Scientist: The target is the response regulator protein VraR from Actinomycetes, possibly a single domain of it: MIRIVLADDHELVRTGLRALAEHDGDIEVVAEAVNGRDAVAVVRGYRPDVVLMDIRMPILDGIAATREIVADPQLAGVRVVVLTTFDEDENVFGAIRAGAAGFLLKNITPDGLRSAIRTLAAGDALLSPSITRRILSSVARGIGSIRPELVAGLTEREREVLTRVGMGESNSEIGASLHISPATARTYVSRLLAALGARDRSQLVVLAYESGLVTPGSGGR

The starting design is a 67-residue minibinder: PPKEHMTPDELGHLYVQVYVYLKFRGKKSLKDLSPEELEGLLQWIREKFGPPEEVVEAFREAWRRQR

The predicted pose of the binder on its target:
Amino acid sequence: MIRIVLADDHELVRTGLRALAEHDGDIEVVAEAVNGRDAVAVVRGYRPDVVLMDIRMPILDGIAATREIVADPQLAGVRVVVLTTFDEDENVFGAIRAGAAGFLLKNITPDGLRSAIRTLAAGDALLSPSITRRILSSVARGIGSIRPELVAGLTEREREVLTRVGMGESNSEIGASLHISPATARTYVSRLLAALGARDRSQLVVLAYESGLVTPGSGGR
Amino acid sequence: PPKEHMTPDELGHLYVQVYVYLKFRGKKSLKDLSPEELEGLLQWIREKFGPPEEVVEAFREAWRRQR
């Protein structure tokens, strides 16, 4: 049973997302919150597997709430996915830098939403090709200097894997690209998380771009 | 033709997409729609989701109640 929290200040959204998430019986909404302050409180109390976090909420916004959840060592097992209507580049990059494991638009399909929740609950990050391109846009606007030292300690193979993660490849796609099994790719990703102190795969994508290992336009079709 | 029923899944999706529809038009809630804008929304619901008419009318009633 995957346990989730819904944090959104609109009743239609919460009612709809609950119905979508609970449809197949393997996902349970254990609590709801209508603002970011309450979201942090209920997450601390319920310790869900996944939080669906709206960005624009009163009192404490979703990015700030994500940062508080991620900073709490008692909540290390909690994955936050930011879910919003508008896909502004600042919000995409800001959410991932705050520690969100994924970023989704509310126009996602019902099956897409359930698949995203299952992926995050399994410990994988969810970055769609469109979200990956939005991270590229944020880096291209020169948010900060390139910091090659962030990956200086990685082996050549680890850099190859991190490059593919930065390009938005799944473990299966990395396996195909590098001629290794998906299980071996998963092991590399796990080692990268530990070696780089990254909370999840989304943070590896951030590191790949901030280190200069992946640059805007370097991703294929 | 209109569906005879909506499953909880279909209804949940409709609710989220109505919210998305409103936000893309700069509206916070149903009450912010003029009568003309409401009819546009109801027609869009019929075309995109094909729900039973009582579902469509439930949105009109919610709009009327909120004004």

Colleague: All the structures and outcomes here are computed predictions, untested by experiment.

Scientist: Say whether lysine in place of Gln17, in the binder's first helix, raises predicted binding.

Colleague: It doesn't; it lowers it. Gln17 hydrogen-bonds to the backbone of the target's Lys106, while the lysine variant has no reliable modelled position on the target. A longer, positive side chain probably cannot reproduce the amide's bond. The starting design remains the running best.

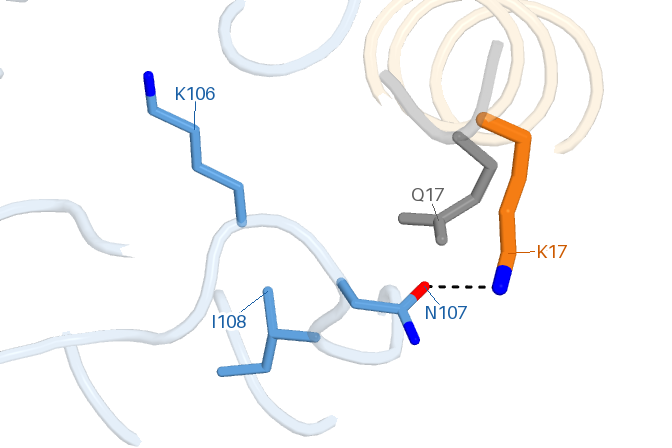
Lysine (orange) in place of Gln17 (gray), with the target's Lys106, Asn107 and Ile108 in blue. These views use one predicted model apiece and draw its polar contacts as dashes; the discussion ignores those that don't recur across predictions.

Scientist: True or false: phenylalanine in place of Tyr19, in the same helix, changes predicted binding very little.

Colleague: False; it deteriorates. Tyr19 lies against the target's His10, Val13 and Lys106, and hydrogen-bonds to His10. Phenylalanine keeps the ring but lacks the hydroxyl, so losing that bond is a plausible cause, though the variant's placement is uncertain.

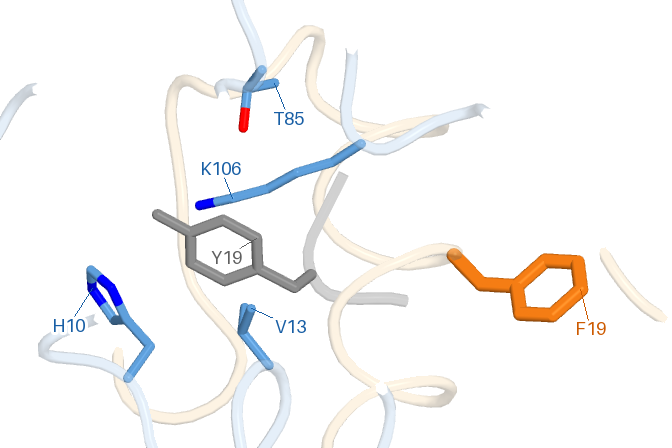
Phenylalanine in place of Tyr19, overlaid on the earlier design's pose, with the target's His10, Val13, Thr85 and Lys106.

Scientist: Is valine in place of Asp9, early in that helix, a neutral change for binding?

Colleague: No, it's predicted to be detrimental. Asp9 rests against the target's His23 and forms a salt bridge with its Arg114. Uncharged valine cannot make that bridge, which may be why no convincing arrangement of the complex emerges.

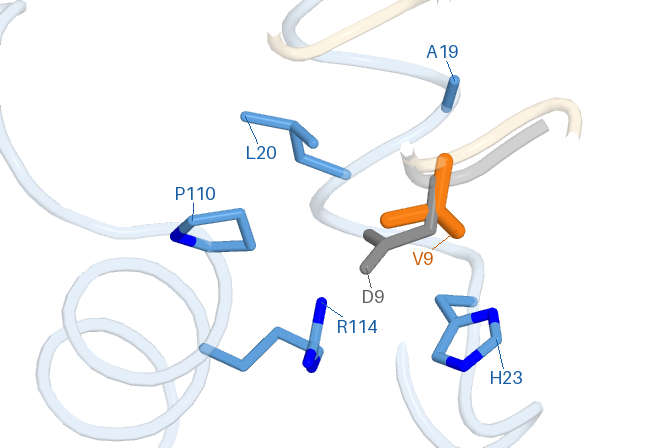
Valine in place of Asp9, with target residues including His23 and Arg114.

Scientist: Is the interaction likely to be reinforced by methionine in place of Leu22, late in the first helix?

Colleague: Yes, the prediction has it reinforced. Leu22 makes no consistent contact with the target, whereas methionine just grazes the target's Leu12. Its longer, flexible chain may reach that hydrophobic surface more easily, though so light a touch is a thin explanation. Met22 is carried forward in the running best.

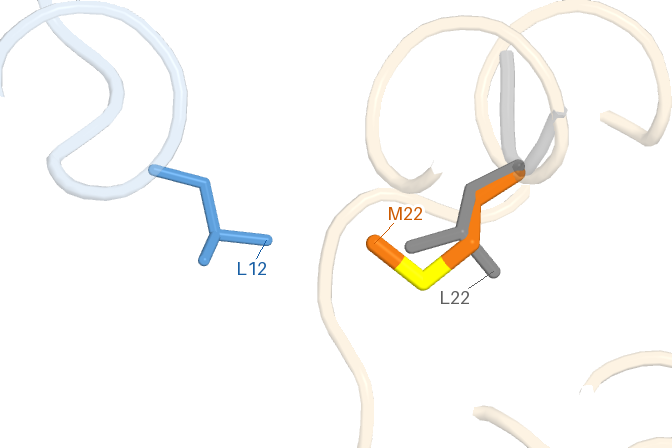
Methionine in place of Leu22, with the target's Leu12.

Scientist: Tag the variant with tyrosine in place of Asp9: better, worse or tie.

Colleague: Worse, by a wide predicted margin, and its position on the target is unresolved. Tyrosine gives up the charge that pairs with the target's Arg114, and its ring apparently offers nothing to compensate.

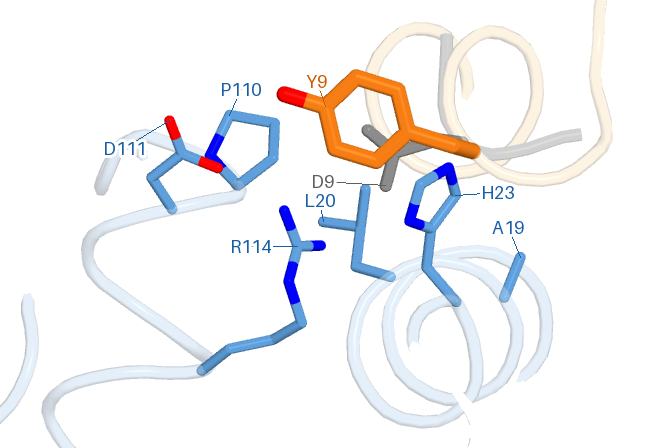
Tyrosine in place of Asp9, with target residues including His23, Asp111 and Arg114.

Scientist: Say whether glutamate in place of the binder's Gln17 raises binding.

Colleague: It doesn't; predicted binding drops sharply, with no trustworthy bound arrangement. Glutamate has nearly glutamine's shape but, when charged, cannot donate a hydrogen bond. Since either charge does worse here, I infer that the backbone of the target's Lys106 is better served by a neutral amide.

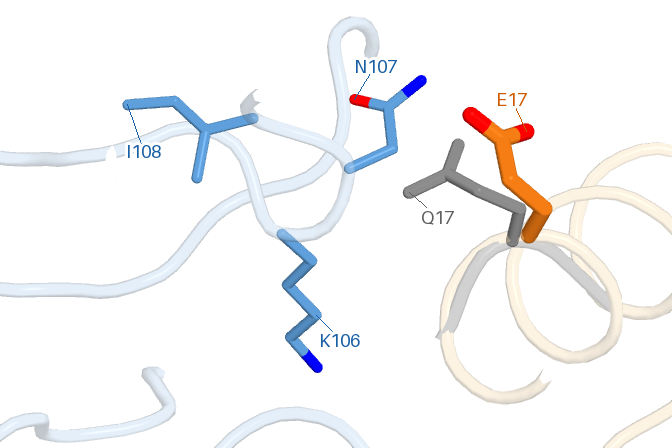
Glutamate in place of Gln17, with the target's Lys106, Asn107 and Ile108.

Scientist: True or false: compared with the running best, leucine in place of Asp9 changes binding very little.

Colleague: False; modelled binding deteriorates greatly, and the new contacts are unclear. Leucine is branched much like aspartate but is nonpolar. Valine, tyrosine and leucine differ in shape yet all forfeit the salt bridge to the target's Arg114, suggesting that the charge matters.

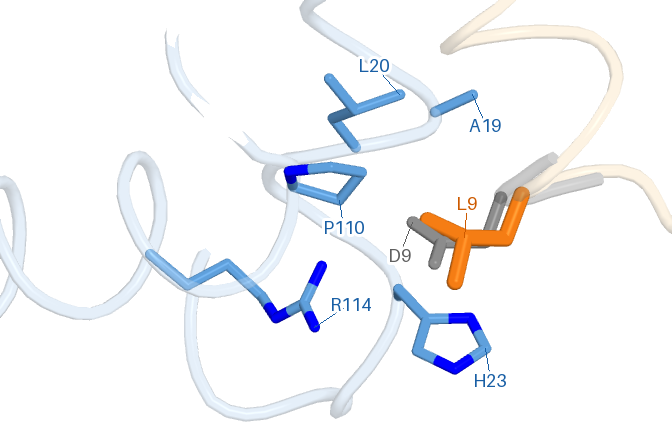
Leucine in place of Asp9, with target residues including Leu20, His23 and Arg114.

Scientist: Is valine in place of Pro8, near the start of the binder's first helix, neutral?

Colleague: No, it's predicted to be highly detrimental. Pro8 only brushes the target's Ala19, yet the valine variant cannot be placed with confidence. That faint contact doesn't explain the loss. Proline often suits a helix's first turn, so its role may be structural.

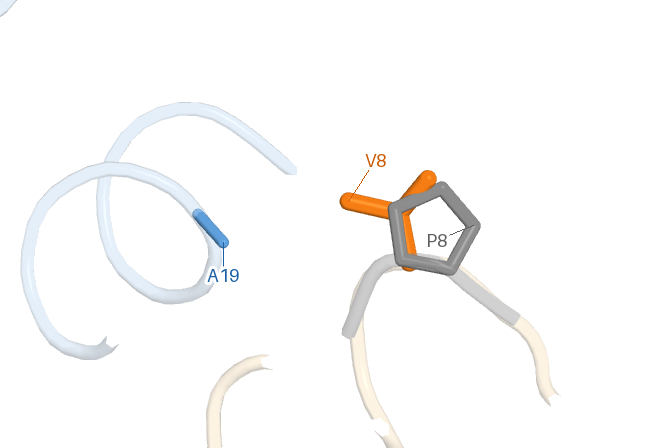
Valine in place of Pro8, with the target's Ala19.

Scientist: Is the interaction likely to be reinforced by leucine in place of Lys23, toward that helix's far end?

Colleague: No, it's expected to be severely undermined. Lys23 leans on the target's Thr85, while the leucine variant finds no dependable fit. Leucine is shorter, branched and uncharged, so this site may want reach, a positive tip or both.

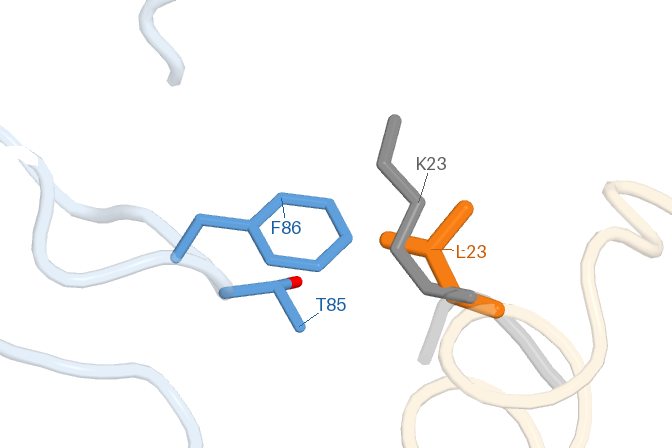
Leucine in place of Lys23, with the target's Thr85 and Phe86.

Scientist: Better, worse or tie for alanine in place of Gly12, within the same helix?

Colleague: Far worse in the prediction. Gly12 lightly touches Gly16, Ala19 and Leu20 on a target helix. Alanine usually stabilizes helices, but where two approach closely, even a methyl group may hold them apart. That is an inference, as the variant's bound geometry is uncertain.

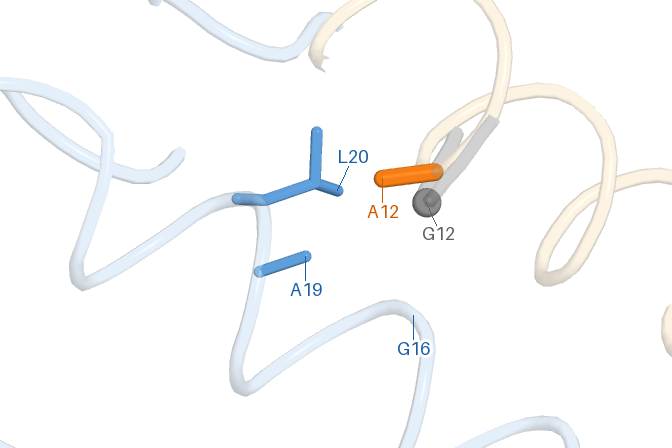
Alanine in place of Gly12, with the target's Gly16, Ala19 and Leu20.

Scientist: Say whether methionine in place of Tyr15, midway along the binder's first helix, raises binding.

Colleague: It doesn't; computed binding falls steeply. Tyr15 sits against the target's Leu12 and Thr15, and with methionine the complex is poorly defined. A flexible hydrophobic chain probably cannot stand in for the broad, rigid ring.

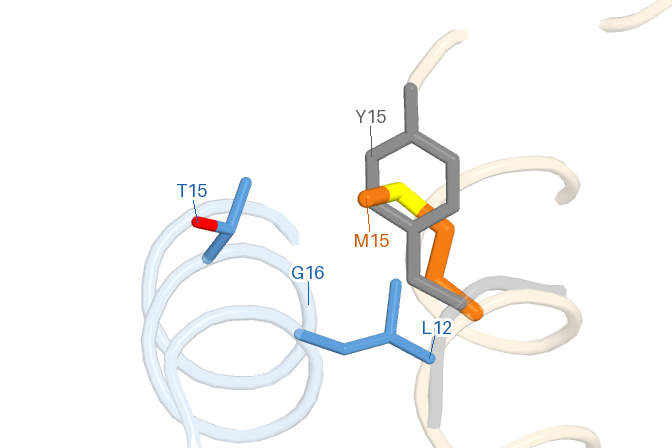
Methionine in place of Tyr15, with the target's Leu12, Thr15 and Gly16.

Scientist: True or false: threonine in place of the binder's Pro8 makes little difference to binding.

Colleague: False; predicted binding deteriorates, though less than in the valine trial at this position. Threonine skims the target's Ala19 just as proline does, so the contacts don't account for it. Both results fit the idea that proline helps shape the start of the helix.

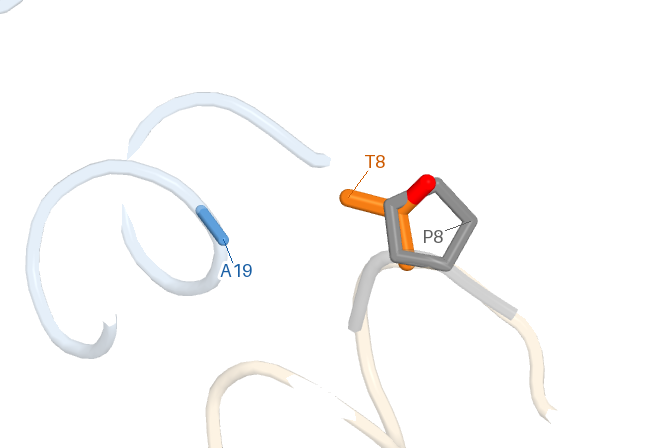
Threonine in place of Pro8, with the target's Ala19.

Scientist: Is glutamine in place of the binder's Tyr15 a neutral change?

Colleague: No, it's strongly detrimental to modelled binding. The ring that covers the target's Leu12 and Thr15 is gone, and no clear binding mode remains. Polar and nonpolar flexible replacements both fare badly, which points to a need for tyrosine's aromatic shape.

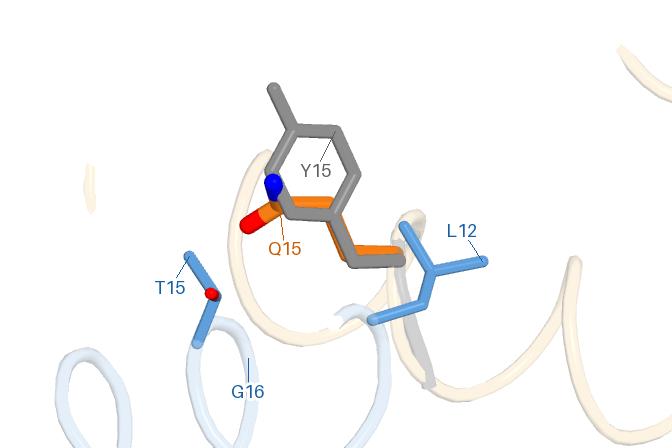
Glutamine in place of Tyr15, with the target's Leu12, Thr15 and Gly16.

Scientist: Is the interaction likely to be reinforced by arginine in place of the binder's Lys23?

Colleague: Yes, it's predicted to be greatly reinforced. Arginine keeps lysine's contact with the target's Thr85 but also comes near the target's Arg56, a like charge that would ordinarily repel it. The contacts therefore don't explain the gain, although the broad, flat guanidinium group may pack better. Arg23 joins Met22 in the running best.

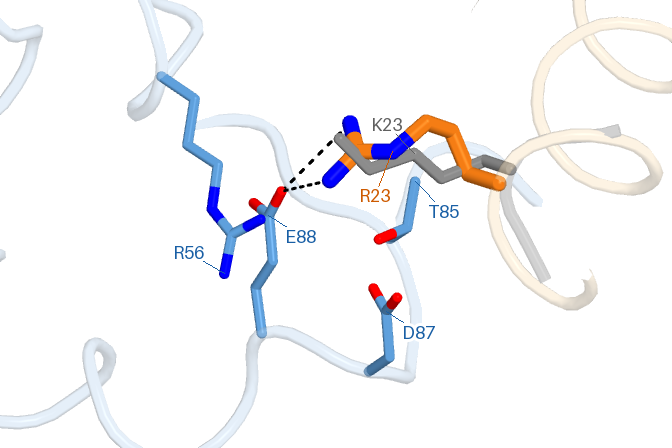
Arginine in place of Lys23, with the target's Arg56, Thr85, Asp87 and Glu88.

Scientist: Tag aspartate in place of Ser29, in a binder loop: better, worse or tie.

Colleague: Better, as predicted against the running best. Ser29 has no lasting contact with the target, while aspartate hydrogen-bonds to the target's His10. The carboxylate reaches farther than serine's hydroxyl and is a good acceptor, so it probably helps anchor the loop. Asp29 is kept.

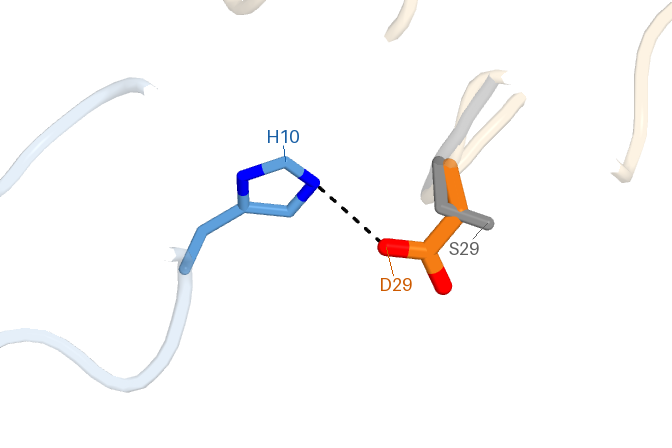
Aspartate in place of Ser29, with the target's His10.

Scientist: Which design is best overall?

Colleague: The one combining Met22, Arg23 and Asp29. Its predicted binding is far better than the starting design's, and its interface is modelled with confidence: PPKEHMTPDELGHLYVQVYVYMRFRGKKDLKDLSPEELEGLLQWIREKFGPPEEVVEAFREAWRRQR

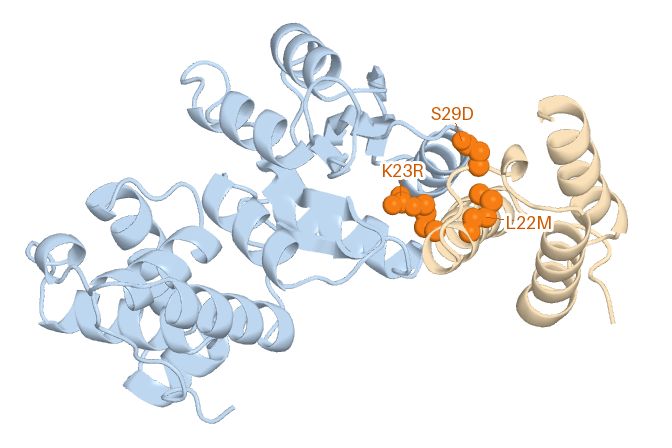
The whole final complex, with the target pale blue, the binder pale orange and the side chains of Met22, Arg23 and Asp29 as orange spheres.

Scientist: What does this target want from a binder?

Colleague: The predictions favor one helix carrying most of the interface. At one end, they prefer the binder's proline at 8, a negative charge at 9 for the target's Arg114, and glycine at 12. In the middle, they favor tyrosine at 15 against the target's Leu12 and Thr15, a neutral amide at 17 for its Lys106 backbone, and tyrosine at 19 against its His10, Val13 and Lys106. The binder's His13, Val16, Val20 and Phe24 also supply packing, though no trial varies them.

Farther along, they favor methionine at 22, arginine at 23 beside the target's Thr85 and Phe86, and aspartate at 29. In the final model, the target's His10 hydrogen-bonds with the binder's Asp29 and Lys28 backbone, while Tyr19 keeps only its packing.

The changes they disfavor are removing the charge at 9, adding one at 17, putting leucine at 23, and replacing Pro8, Gly12, Tyr15 or Tyr19 with the residues tried. As Pro8 and Gly12 suggest, a faint contact doesn't mean a position is free to vary.